The starting design is a 125-residue nanobody with no reliably predicted seat on its target, an AA1-like domain-containing protein from Pleosporales. All structures and binding effects here come from computation, not experiment.

Target: MQFSTILASTVLAFATGITAAPTPGQVTLRIFNDQSGINSEATIAADGKPNYITTIFANTAIGNAGFVGTSAQLVQFSDTTKCTLVNQNGWNWTIELDGRSKNFADLDGDVTKPIPTWIGGFTFQCSQA

Starting nanobody: QVQLVESGGGSVQAGGSLRLSCVASGDTSRIRTVGWFRQAPGKEREGVAALRLVSGYTYYADSVKGRFTVSLDNAKNTVYLQMNSLKPEDTALYYCAAARRPIRGTDLLNEYDYWGQGTQVTVSA

The predicted pose of the binder on its target:
């Protein structure tokens, strides 16, 4: 969401492409490790499909450092974007993020004491209207 | 609703070991902390150990550090309390509890949303 507003709309608005199918929206997630200062991003289609963190953050700073984070943030999204991070190992808990009111979450849930958390067992999935 | 069921209690001689299990069922998607508590006859319920489910961080009461270990079995929605070098003072009814928020430390029993019925541990001299 932090990009210059004008540039993107001028090129794509009048593309008269013959493409019948709409392009799925894109969502970019940033994972932070507040103890190390490392962060990196991954982008997925907002098609509801689960994406393993180990896949989409492969060869990123977070992935190369072992998939450890303290917080997550949506950094490219729409107002209708709804996402979850889901722990696929053990107790199947979820962290919700959305484009309207909650685009940031501490992974362990305590923003006052960020705890490094291994996220290699997580999936990330988004949809948008 | 989350339901918690403890098992693994029993009688053991001092110096022995037991492993307690806490199995969760229902909608666990919002659970963030699992705690173990105990209540000896005539005493108040006290915190023993806690596990943060997302990060894996653990907390222990001073009286059990080095002897008790809390762990998670990822495949079975189960949290364990391994109790080694048991003493008669460890005799109590042990409870598993779950909270929908992250909890630091072991003694915040009012922060736990769900409680099991307890399993008895008896340690004879």

Numbering runs sequentially along each chain, not by an antibody scheme. Substitutions are always in the nanobody, and each variant is built on and compared with the current lead, initially the starting design.

Q: Arg30 in CDR1 has no known partner. Is Arg30Lys predicted to help or harm binding?

A: Neither, really. Lysine keeps the positive charge, the pose stays unsettled, and the lead is unchanged.

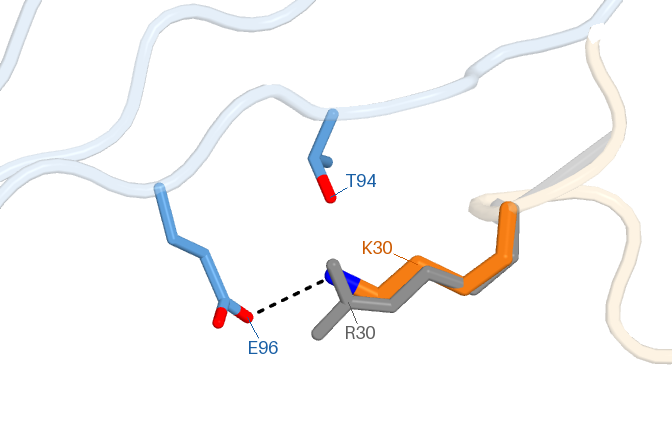
Arg30Lys near the target's Thr94 and Glu96, with the old side chain gray, the new one orange and target residues blue. Dashes in these pictures mark polar contacts in a single prediction; some don't hold up in repeat predictions, and the text doesn't count them.

Q: Would Ser29Asp + Leu53Phe, at CDR1 and CDR2 positions without established contacts, be preferred over the current lead?

A: No, the lead is predicted to bind better. The added charge and aromatic ring yield no dependable pose.

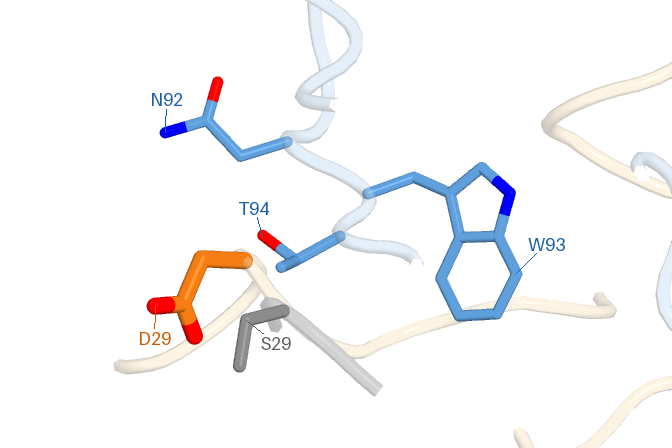
Ser29Asp near the target's Asn92, Trp93 and Thr94.

Q: Ser55 in CDR2 and Pro102 in CDR3 also lack known partners. What is the predicted consequence of Ser55Ile + Pro102Arg?

A: Probably weaker engagement. Both side chains grow, but placement remains uncertain, so neither can be blamed.

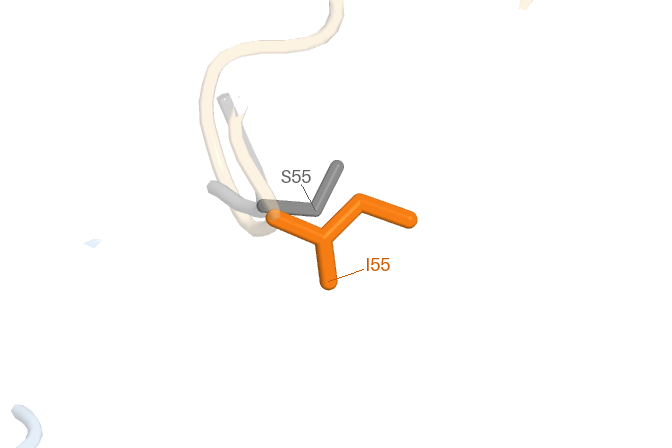
Ser55Ile, with the old binder laid onto the new pose and no target residue close enough to draw.

Q: Is Arg52Lys + Leu53Thr, in the still unplaced CDR2, expected to help or harm?

A: It harms predicted binding. The charge stays and position 53 turns polar, but no reliable contacts explain the loss.

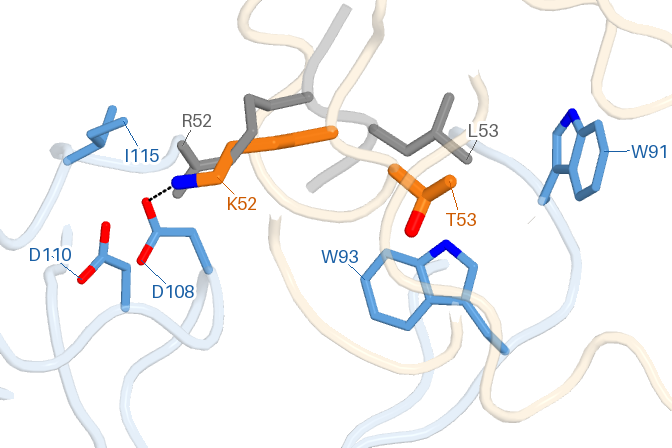
Arg52Lys + Leu53Thr near the target's Trp91, Trp93, Asp108 and Asp110.

Q: Would Ser55Lys, lengthening and charging that partnerless CDR2 serine, be preferred?

A: No, the prediction favors the lead. The pose remains undefined, leaving the cause open.

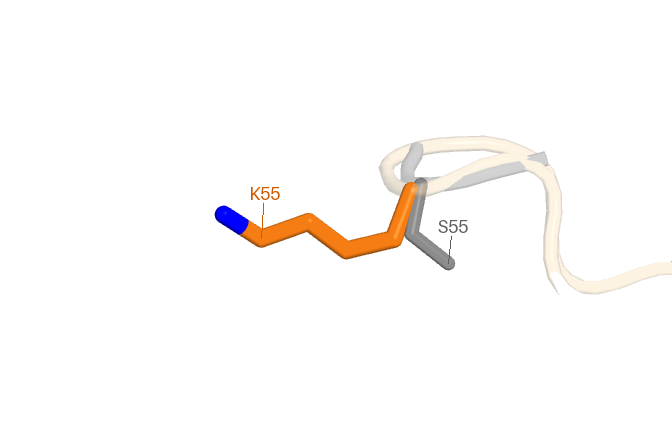
Ser55Lys, with the old binder laid onto the new pose and no target residue close enough to draw.

Q: Like Arg30, Val54 in CDR2 has no established contact. What do you predict for Arg30Lys + Val54Lys?

A: Probably weaker engagement, again without a settled pose. Arg30Lys alone was neutral, so suspicion falls on charging hydrophobic position 54.

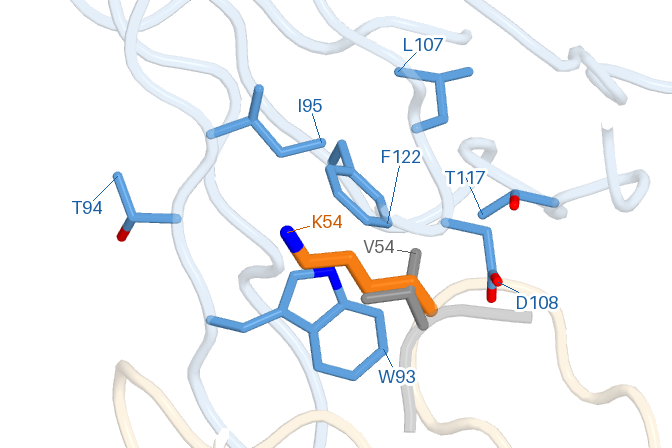
Val54Lys near the target's Trp93, Ile95, Leu107 and Asp108.

Q: Val34 in CDR1 has no known partner either. Is Val34Ile predicted to help or harm?

A: It helps greatly in the prediction, and this variant becomes the lead. A well-defined pose appears, with Ile34 against the target's Trp91. The extra carbon may complete a hydrophobic pocket for that loop tryptophan.

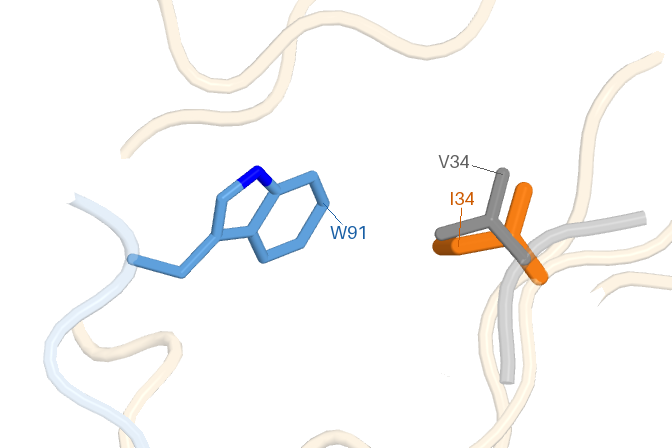
Val34Ile beside the target's Trp91.

Q: In CDR2, Leu53 now touches the target's Trp91, while Ser55 hydrogen-bonds to its Asp108 and rests against its Ile115. Would Leu53Phe + Ser55Tyr be preferred?

A: No, the lead is predicted to bind far better. The pose is no longer trustworthy. Two aromatic rings may crowd the interface, and tyrosine is unlikely to reproduce serine's short-range bonding.

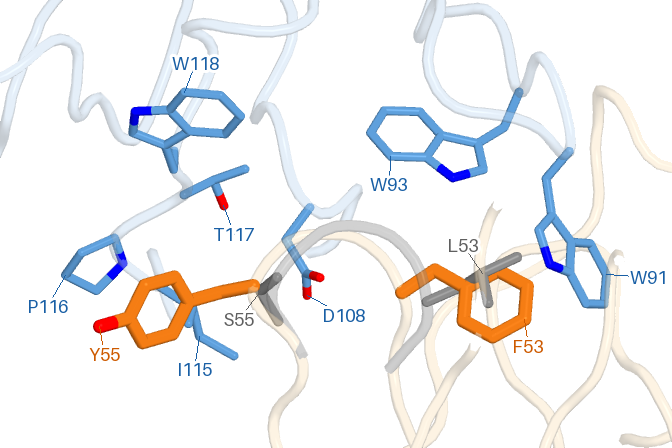
Leu53Phe + Ser55Tyr laid onto the earlier pose, near the target's Trp91, Trp93, Asp108 and Ile115.

Q: Arg101 in CDR3 makes no lasting contact with the target. What is the predicted consequence of Arg101Ser?

A: Probably weaker engagement. Ser101 makes none either, but the binder's Thr28 loses its hydrogen bond to the target's Trp91, and the binder's Asn74 loses its packing there. The effect seems indirect, perhaps through loop shape.

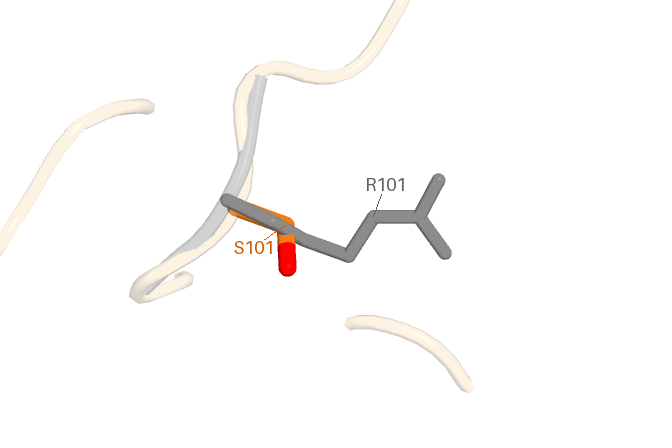
Arg101Ser, with no target residue close enough to draw.

Q: In CDR1, Thr28 touches the target's Trp91 and hydrogen-bonds to its backbone, while Ser29 pairs backbone to backbone with the target's Thr94. Is Thr28Val + Ser29Leu expected to help or harm?

A: It harms predicted binding severely, and the pose becomes uncertain. Valine lacks threonine's hydroxyl, and leucine may disturb the backbone pairing; their effects cannot be separated.

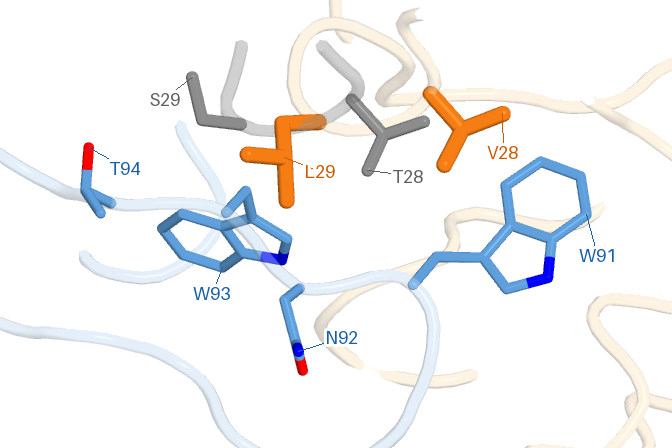
Thr28Val + Ser29Leu near the target's Trp91, Asn92, Trp93 and Thr94.

Q: Ile31 in CDR1 lies against the target's Trp91, and Val54 against its Trp93 and Asp108. Would Ile31Phe + Val54Ile be preferred?

A: Yes, it is predicted to bind better and becomes the lead. Phe31 keeps the Trp91 contact, while Ile54 keeps Trp93 and trades Asp108 for the target's Ile95, plausibly a better hydrophobic match. Elsewhere, the binder's Ser29 reaches the target's Asn92, framework Leu72 gains Trp93, and framework Asn74 shifts from Trp91 to Trp93. Either substitution could contribute.

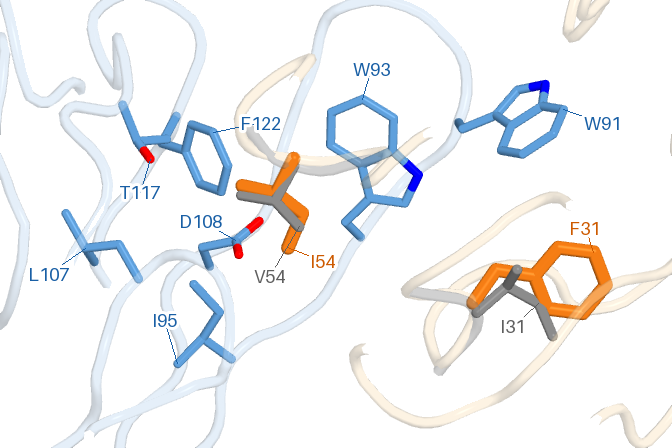
Ile31Phe + Val54Ile near the target's Trp91, Trp93 and Ile95.

Q: Arg52 in CDR2 forms a salt bridge with the target's Asp108. What do you predict for Arg52Glu?

A: Probably much weaker engagement. No dependable pose survives, likely because reversing the charge turns attraction to an acidic loop into repulsion.

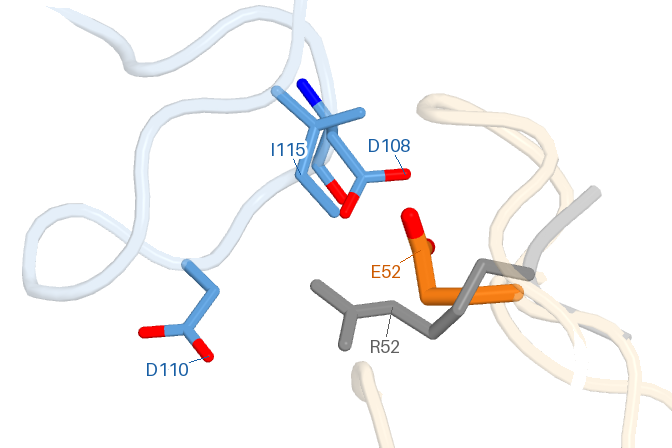
Arg52Glu laid onto the earlier pose, near the target's Asp108, Asp110 and Ile115.

Q: Ile54 touches the target's Trp93 and Ile95, while Leu109 in CDR3 has no lasting contact. Is Ile54Val + Leu109Val predicted to help or harm?

A: It harms greatly in the prediction. Val54 trades Ile95 for the target's Asp108, and Val109 stays clear. The binder's Leu53 and Leu72 lose Trp93, and its Ser29 loses the target's Asn92. Shortening residue 54 may loosen the hydrophobic cluster, though Leu109Val could also matter.

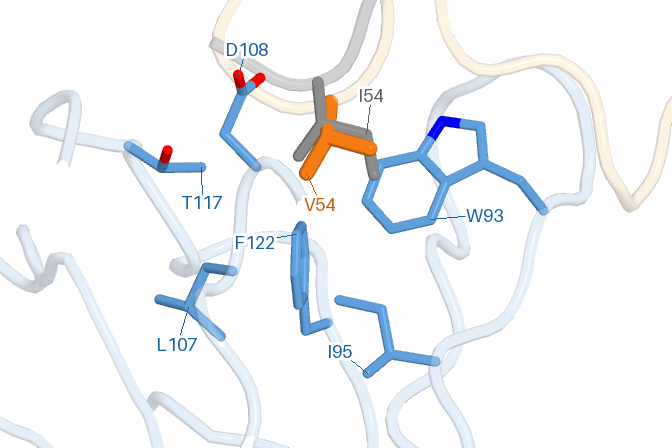
Ile54Val near the target's Trp93, Ile95 and Asp108.

Q: Arg32 in CDR1 hydrogen-bonds to the backbone of the target's Thr94, and Ile54 meets its Trp93 and Ile95. Would Arg32Met + Ile54Pro be preferred?

A: No, the lead is predicted to bind far better. Placement becomes unreliable. Methionine's side chain cannot donate that hydrogen bond, and proline may distort CDR2; either might be responsible.

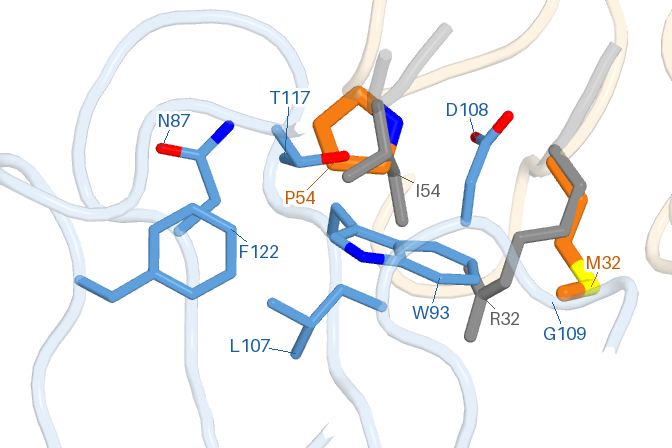
Arg32Met + Ile54Pro near the target's Trp93, Leu107 and Asp108.

Q: In CDR2, Leu53 touches the target's Trp91 and Trp93, and Tyr57 its Ile115. What is the predicted consequence of Leu53Ser + Tyr57Leu?

A: Probably stronger engagement, and this variant becomes the lead. Ser53 keeps only Trp93, while Leu57 retains Ile115. The binder's Asn74 returns from Trp93 to Trp91, its Asn77 loses a hydrogen bond to Trp91, and its Ser55 loses the backbone bond to the target's Asp108. Smaller side chains may fit more comfortably, but the contacts do not clearly explain the gain or apportion it.

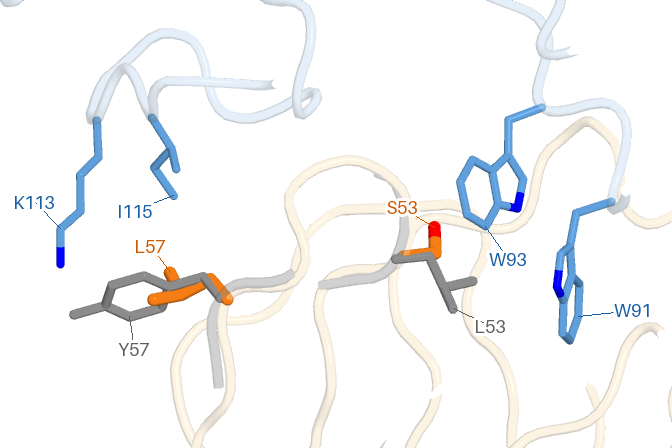
Leu53Ser + Tyr57Leu near the target's Trp91, Trp93 and Ile115.

Q: Ile54 still spans the target's Trp93 and Ile95. Is Ile54Val alone expected to help or harm?

A: It harms predicted binding severely. Val54 keeps Trp93 but loses Ile95. With nothing else changed, this suggests that isoleucine's extra reach matters.

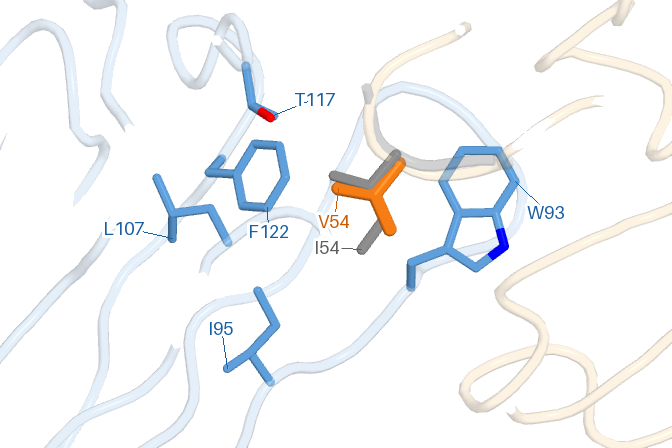
Ile54Val near the target's Trp93, Ile95 and Leu107.

Q: Arg30 forms a salt bridge with the target's Glu96, and Ile54 touches its Trp93 and Ile95. Would Arg30Asn + Ile54Val be preferred?

A: No, the prediction strongly favors the lead, and the pose becomes uncertain. Asparagine cannot form the salt bridge, but Ile54Val alone is already costly, so the share due to Arg30Asn is unclear.

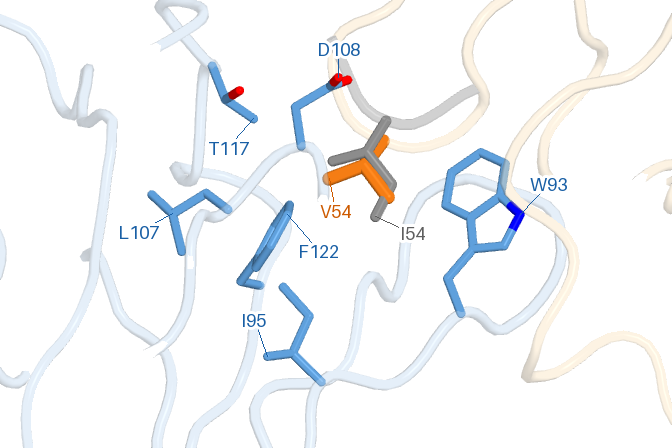
Ile54Val near the target's Trp93, Ile95 and Asp108.

The best design carries Ile31Phe + Val34Ile + Leu53Ser + Val54Ile + Tyr57Leu. It has a confidently modelled interface and is predicted to bind far better than the start.

Final nanobody: QVQLVESGGGSVQAGGSLRLSCVASGDTSRFRTIGWFRQAPGKEREGVAALRSISGLTYYADSVKGRFTVSLDNAKNTVYLQMNSLKPEDTALYYCAAARRPIRGTDLLNEYDYWGQGTQVTVSA

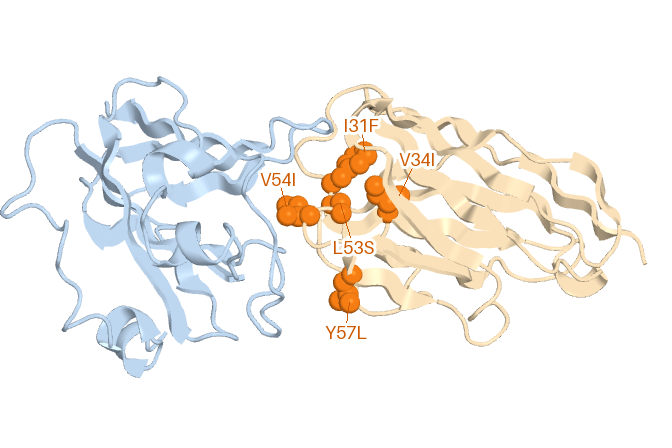
The final complex, with the target pale blue, the binder pale orange and the substituted side chains as orange spheres.

The predictions favor a binder that encloses the target's Trp91, here with Phe31, Ile34 and framework Ala24, Leu72 and Val79, while Thr28, Asn74 and Asn77 supply hydrogen bonds. They also favor a hydrophobic residue at 54 long enough to span the target's Trp93 and Ile95. Isoleucine at 34 and 54 has the clearest support, each from a single substitution.

Along the target's strand, the model places the binder's Ser29 and Arg32 in hydrogen bonds with the Thr94 backbone, and Arg30 in a salt bridge with Glu96. The target's acidic loop appears to want positive charge: the binder's Arg52 pairs with Asp108 and Asp110, and its Arg104 with Asp110. Modest side chains suit the rest of CDR2, with Ser53 against the target's Trp93, Ser55 bonded to its Asp108, and Leu57 against its Ile115.

The predictions argue against negative charge at binder position 52, valine at 54, aromatic rings at 53 and 55 together, and hydrophobic replacement of the Thr28 and Ser29 pair. Even Arg101, which makes no lasting contact, appears worth keeping.